Designing a minibinder for a DUF3368 domain-containing protein

How can a small helical protein fit a surface that mixes positive charge, negative charge, hydrocarbon and exposed backbone? Burying a polar group costs it its water, so each side chain needs suitable partners as well as a suitable shape. This site, on a DUF3368 domain-containing protein from Cytophagales, poses that problem to a 94-residue minibinder.

Target sequence: MISATPDNLVISDTSCLVLLTNIDELDLLRRCYDRILITPEVATEYGIPLPEWIEIRSPSDRNMQQVLLETLDLGEATALSLAWELRHYTVIIDDLKARKAGIRMGLRVTGTIGVIVRAKQKGILTQATPILAKVQQTNFRVSDNVIAEAIREAGE

Starting binder: GEEEIAREARDLLERAEEEAGREKDDGPREDAAQFISVIQEHFQEGKLRLALEVMLRMAERQAEGARRAPRPNPEAERRYREIAELTRQLLARL

In silico complex, binder last:
């Protein structure tokens, strides 16, 4: 689930921040990526003080954002709009409709499960399985079959 | 060559998306959509063999799920088994 190039620059949505915070693994973003950006709208939705290593940046093109808002939530629309302007960044998006929109826009898209698999593949995590088990104990929407596939991709 | 197989694989993924959209039950529908998203990520990374391997596993699981559901759906099972067979054919050509 790791982008081939460039794989160290990300724009995160709210669900990734919330999930990783809930399982005490937010630092994985810092360990996996050189720069982590969010939009002000995502920061507001997250609603918790941010670590200093998360940068806040607004997209400048309000027309793209307005089009995306017709079908997507505000945080998602702004994250995708920022990714549209920063094409070398990967956007971390978990909502399936938003992921499909990003892929149709030609953006590099991954999900929070992909971040966990990447952390294992980079040697940041010794094992992905215990972390993925924590994900399964939250209200994060992911099927058991997708978790099993992530474990396989992590080499476990 | 490989470019032709990749085009056929993306067309096959669209068929998988159509079948997921026909699914009435939220669980199997979301499961299929999540797998499709994983497969799309692998295509973006240029990992064609991995994308096809994941598609095959997804199609086989969805077919089995359609057969074993409390309300079995033989048409969904048949369509997913067709997707699995076509995926196997693409893998064999790699």
């Amino acid at each position: 689930m790791i982008s081939a190039t460039p794989d160290n620059l990300v724009i995160s949505d709210t669900s990734c921040l919330v999930l990783l915070t809930n399982i005490d693994e937010l630092d994985l973003l810092r360990r996996c990526y050189d720069r982590i950006l969010i939009t002000p709208e995502v920061a507001t939705e997250y609603g918790i003080p941010l670590p200093e290593w998360i940068e806040i940046r607004s997209p400048s093109d309000r027309n793209m954002q307005q089009v995306l808002l017709e079908t997507l939530d505000l945080g998602e629309a702004t994250a995708l709009s920022l990714a549209w302007e920063l094409r070398h960044y990967t956007v971390i998006i978990d909502d399936l409709k938003a992921r499909k929109a990003g892929i149709r826009m030609g953006l590099r898209v991954t999900g929070t499960i992909g971040v966990i698999v990447r952390a294992k593949q980079k040697g940041i995590l010794t094992q992905a399985t215990p972390i993925l088990a924590k994900v399964q104990q939250t209200n994060f929407r992911v099927s058991d079959n997708v978790i099993a596939e992530a474990i396989r991709e992590a080499g476990e | 060559g490989e470019e032709e197989i990749a085009r056929e694989a993306r067309d096959l993924l669209e068929r998988a998306e159509e079948e997921a959209g026909r699914e009435k039950d939220d669980g199997p529908r979301e499961d299929a959509a999540q797998f499709i998203s994983v497969i799309q990520e692998h295509f973006q990374e240029g990992k064609l063999r991995l994308a096809l391997e994941v598609m095959l596993r997804m199609a086989e699981r969805q077919a089995e799920g359609a057969r074993r559901a409390p309300r079995p759906n033989p048409e969904a099972e048949r369509r997913y088994r067709e997707i699995a067979e076509l995926t196997r054919q693409l893998l064999a050509r790699l």

Every structure and binding outcome here comes from computation, with nothing measured. Each candidate is compared with the reference, the best design so far, which is initially the starting binder. Substitutions always refer to the binder.

1. Q34V changes a helix 2 glutamine that packs against target Leu96 and Val142 and hydrogen-bonds to the backbone of Arg141 and Ser143. The sequence containing Q34V is predicted to bind far more loosely, and is set aside. Valine touches target Ile113 and Val146 instead, and the binder shifts, forming salt bridges elsewhere but losing its Gln44 bond to the target's Val109 backbone. A short, nonpolar branch probably cannot supply glutamine's combination of reach and hydrogen bonding.

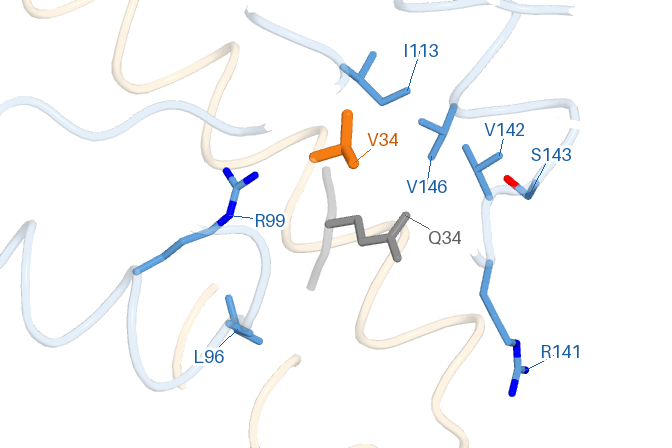
Q34V near target Leu96, Arg141, Val142, Ser143 and Val146, with the old side chain gray, the new one orange and target residues blue. Dashes in these pictures mark polar contacts in a single prediction; the discussion ignores those that don't recur across predictions.

2. R57E reverses a charge on helix 3, where Arg57 forms a salt bridge with target Glu149 and rests against the like-charged Arg152. Under R57E, the modelled interface becomes much weaker, so the reference stands. The new glutamate lies near Glu149 with neither the bridge nor the packing, which suggests that attraction has turned into repulsion.

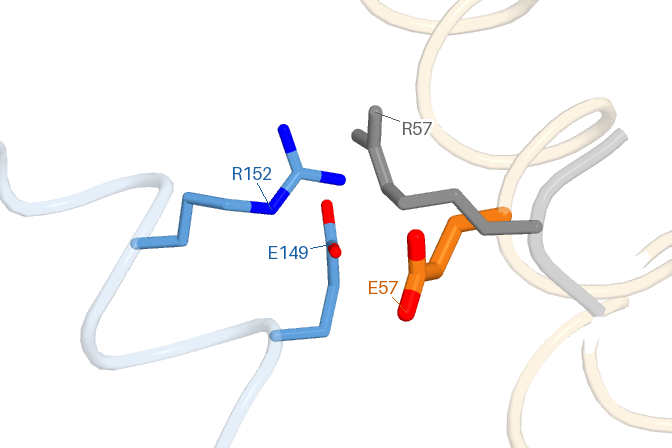
R57E beside target Glu149 and Arg152.

3. E17P places proline in helix 1, at a glutamate with no steady target contact. Taken alone, this variant is expected to bind far less tightly than the reference, and is dropped. No reliable bound arrangement emerges. Proline lacks the backbone hydrogen a helix needs, so it may disturb the fold that supports the interface.

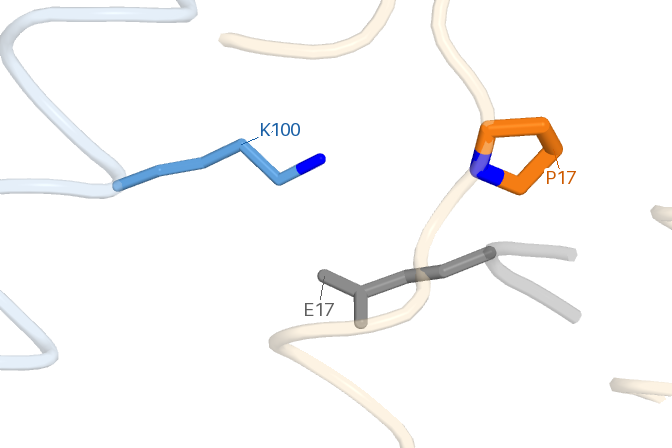
E17P with target Lys100.

4. S37V replaces a helix 2 serine that hydrogen-bonds to target Arg99 and packs against it. The sequence containing S37V is predicted to bind more tightly and becomes the reference. Valine gives up the hydrogen bond but keeps the packing, while binder Asp31 gains contact with target Asn145. The hydrocarbon stem of Arg99 plausibly suits a small nonpolar neighbor better than a hydroxyl.

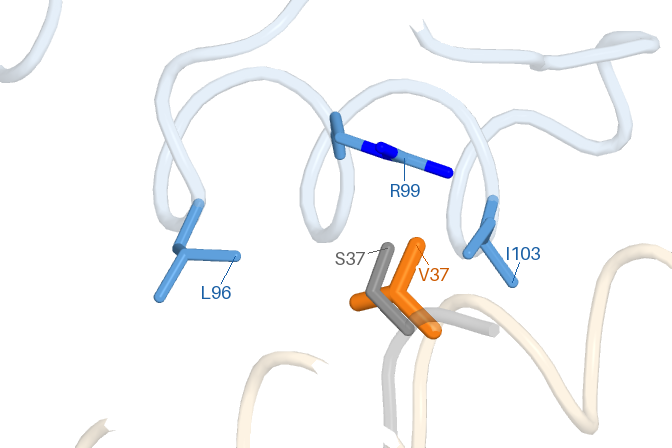
S37V among target Leu96, Arg99 and Ile103.

5. F35E, made on the S37V reference, replaces a helix 2 ring lying against target Asn145, Val146 and Glu149. The computed interface becomes weaker, and the substitution is left behind. Glutamate packs only on Asn145 and brings its charge close to Glu149, a likely source of repulsion. Contact with target Val146 passes from binder Gln34 to Val38.

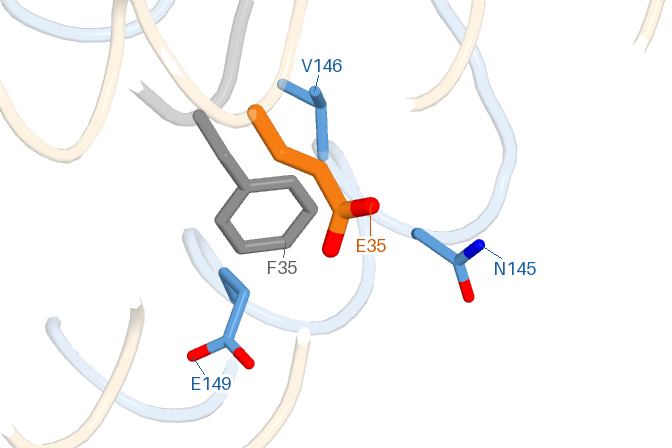
F35E beside target Asn145, Val146 and Glu149.

6. F35Q exchanges the same ring, with the same three partners, for a neutral amide. This variant is expected to bind more tightly than the reference and takes its place, carrying S37V with it. Glutamine also packs only on Asn145. Binder Arg61 gains a salt bridge with target Glu149, although Gln34 loses contact with target Val146 and His42 loses its hydrogen bond to target Glu153. Since glutamine and glutamate are similar in shape, charge probably separates their outcomes, and removing the ring may help Arg61 reach Glu149.

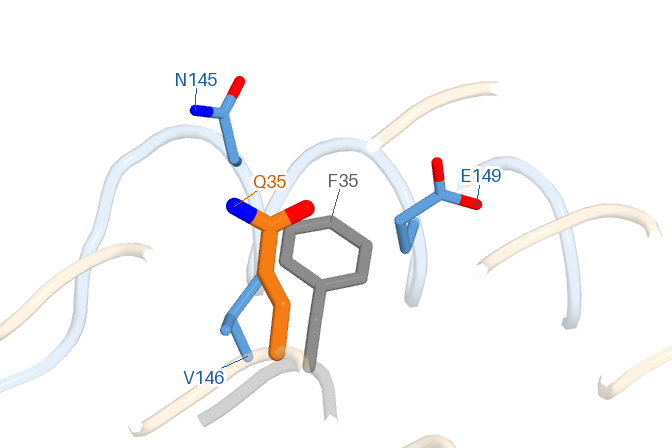
F35Q beside target Asn145, Val146 and Glu149.

7. E45N shortens and neutralizes a helix 2 residue that has no lasting contact with the target. Predicted binding is about as tight as before, and the reference remains S37V+F35Q. Asparagine only grazes target Arg108 and Val109, apparently too lightly to matter.

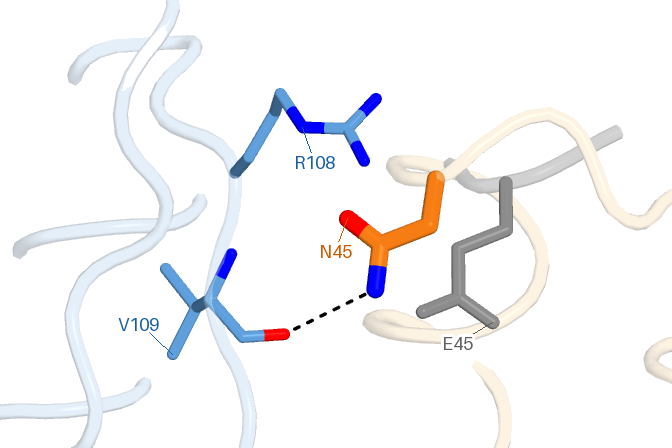
E45N near target Arg108 and Val109.

8. V54T introduces a hydroxyl on helix 3, where valine packs against target Glu149. The modelled interface becomes neither appreciably stronger nor weaker, so valine stays. Threonine makes the same contact, suggesting that the shared branched shape counts for more here than polarity.

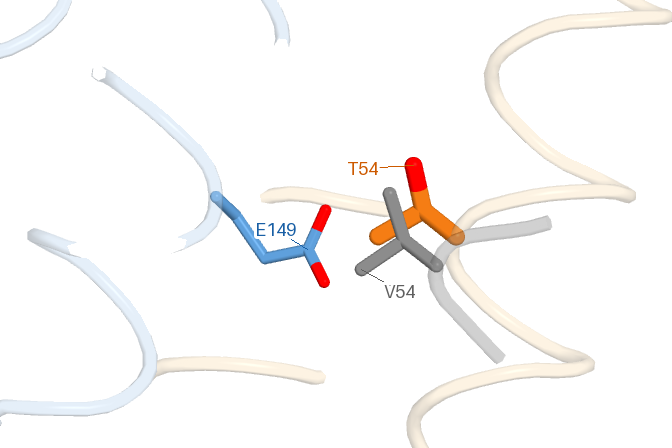
V54T against target Glu149.

9. Q89E adds a negative charge on helix 4, at a glutamine that does not engage the target. Taken alone, the variant is expected to bind about as tightly as the reference, and is not adopted. Glutamate finds no partner either, which likely explains the indifference.

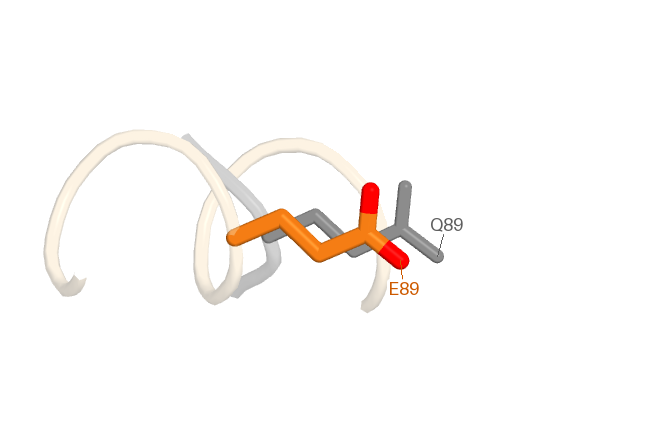
Q89E, with no target residue close enough to be drawn.

10. Q34E turns an amide into an acid. In the current reference, Gln34 packs on target Leu96 and Val142 and hydrogen-bonds to the Ser143 backbone. The sequence containing Q34E is predicted to bind far more loosely and is discarded. Glutamate keeps a bond to Ser143 but trades both packing partners for Val146. Binder Gln35 gains a bond to the target's Asn145 backbone, while a salt bridge that binder Glu17 now makes with target Lys100 disappears. A backbone bond alone seems insufficient, and a charge may be costly in these partly nonpolar surroundings.

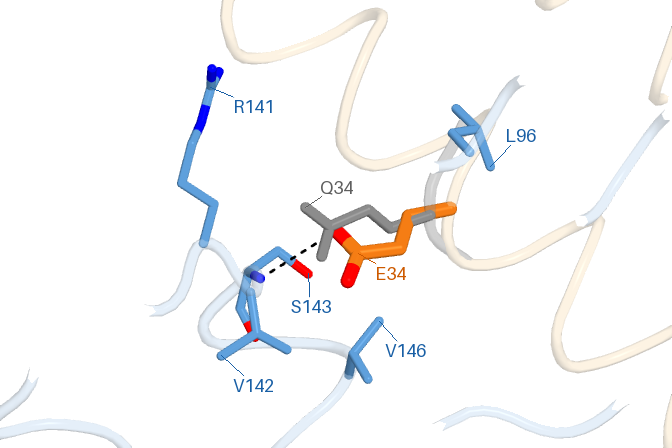
Q34E among target Leu96, Arg141, Val142, Ser143 and Val146.

11. L50K puts a positive charge on helix 3, where leucine packs against target Glu153. Under L50K, the computed interface becomes weaker, and leucine is retained. Despite its complementary charge, lysine only brushes Glu153, and binder Glu41 loses its packing on target Val109. The flexible chain probably gives up a useful contact without securing a salt bridge.

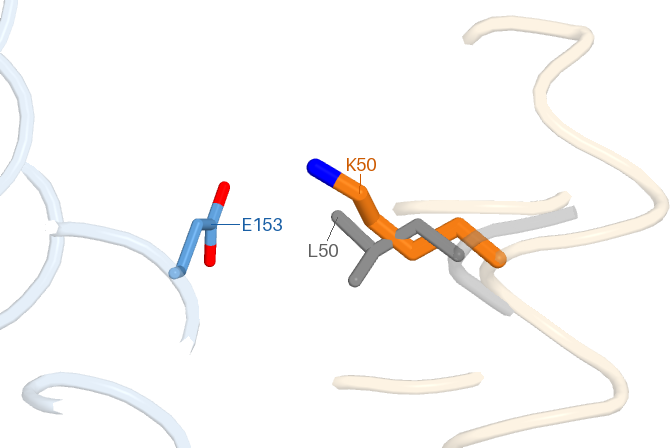
L50K near target Glu153.

12. R79A trims a helix 4 arginine that makes no steady contact with the target. This variant is expected to bind roughly as well as the reference, which stays in place. Alanine is likewise uninvolved, consistent with a position outside the interface.

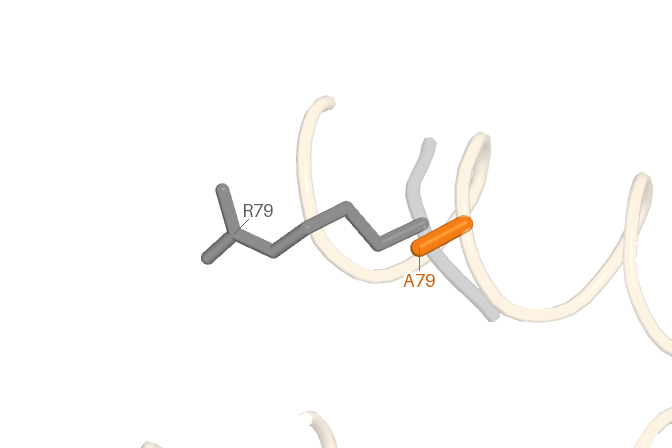
R79A, with no target residue within drawing range.

13. R57E returns, now on the S37V+F35Q reference, where Arg57 still bridges to target Glu149 and leans on Arg152. The sequence containing it is predicted to bind far more loosely and is not carried forward. This time glutamate forms a salt bridge with Arg152, but it remains close to Glu149, and binder Arg61 loses its own bridge to that residue. Several helix 2 contacts also rearrange. Across both backgrounds, pairing with Glu149 appears to matter more than accommodating Arg152.

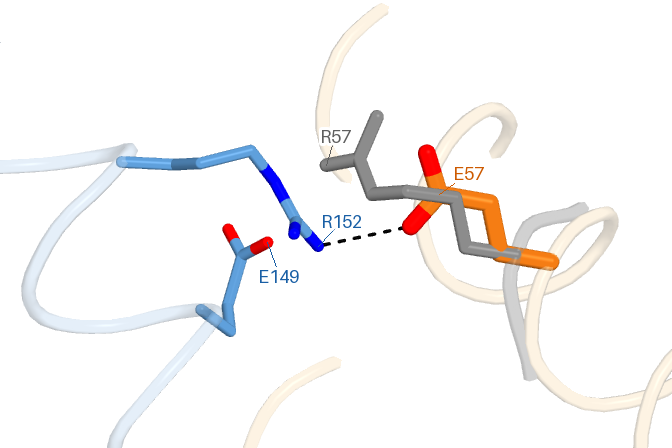
R57E on the S37V+F35Q background, with target Glu149 and Arg152.

14. Q34L offers a larger hydrocarbon than valine in place of the glutamine that touches target Leu96, Val142 and the Ser143 backbone. The modelled interface becomes weaker, so glutamine stays. Leucine packs on Val146 instead, while binder Glu17 loses its bridge to target Lys100 and Asp31 its packing on target Asn145. Valine, glutamate and leucine all abandon Leu96 and Val142, suggesting that glutamine's neutral amide helps seat the side chain against them.

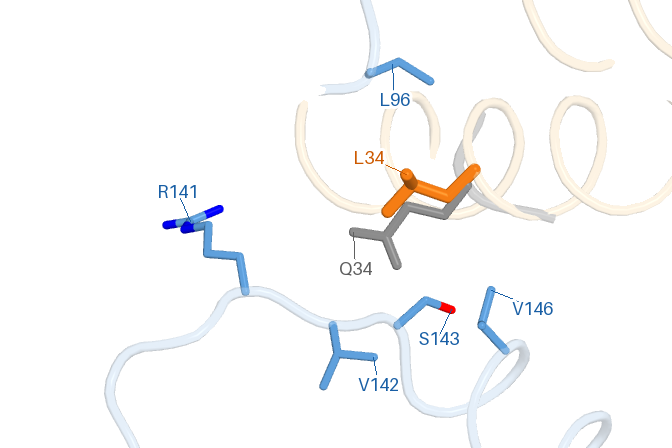
Q34L among target Leu96, Arg141, Val142, Ser143 and Val146.

15. E30A removes a helix 2 carboxylate that bridged to target Arg141 in the starting design but now only skims it and Leu96. Taken alone, the variant is expected to bind less tightly than the reference, and is set aside. Alanine has no steady target contact. Such faint lost contacts hardly explain the result, though longer-range attraction to Arg141 may contribute.

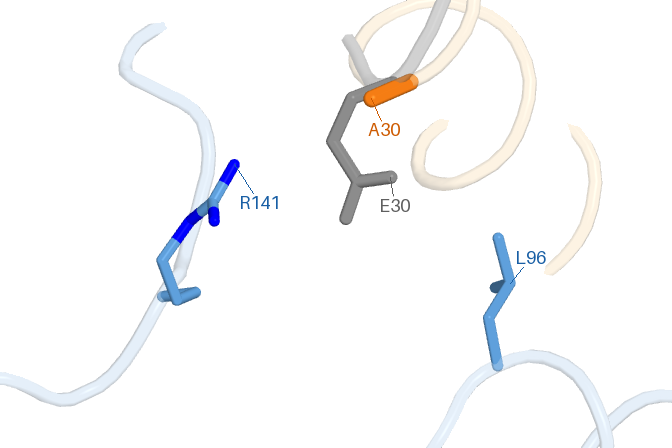
E30A near target Leu96 and Arg141.

The best design overall is S37V+F35Q, which has a confidently modelled interface and is predicted to bind more tightly than the starting binder.

Final binder: GEEEIAREARDLLERAEEEAGREKDDGPREDAAQQIVVIQEHFQEGKLRLALEVMLRMAERQAEGARRAPRPNPEAERRYREIAELTRQLLARL

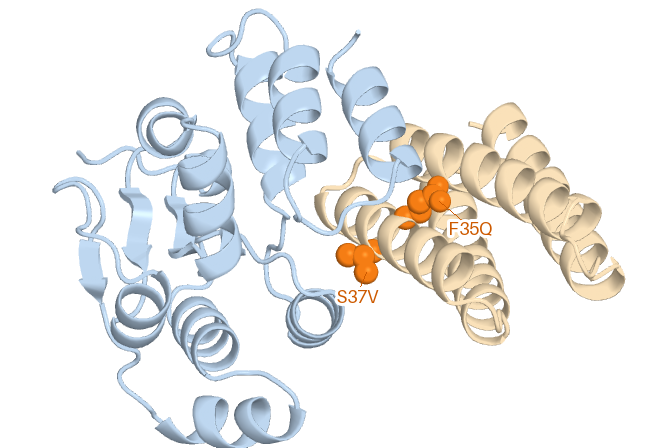
The final complex, with the target pale blue, the binder pale orange and the side chains that differ from the start shown as orange spheres.

The predictions favor an interface carried by binder helices 2 and 3. On helix 2, they favor glutamine at 34, packing on target Leu96 and Val142 while bonding to the Ser143 backbone; a neutral amide at 35 against Asn145; and a small hydrophobic side chain at 37, where valine meets Leu96, Arg99 and Lys100. Glu30 is worth keeping. Binder Asp31, Glu41 and Gln44 add polar contacts in the model, though no substitution tests them.

On helix 3, the predictions favor positive charge facing target Glu149, supplied by Arg57 and the untested Arg61, with leucine at 50 and either valine or threonine at 54. Positions 45, 79 and 89 tolerate the changes tried, without evident gain. The predictions argue against acids at 35 or 57, valine, leucine or glutamate at 34, lysine at 50, and proline at 17 in helix 1.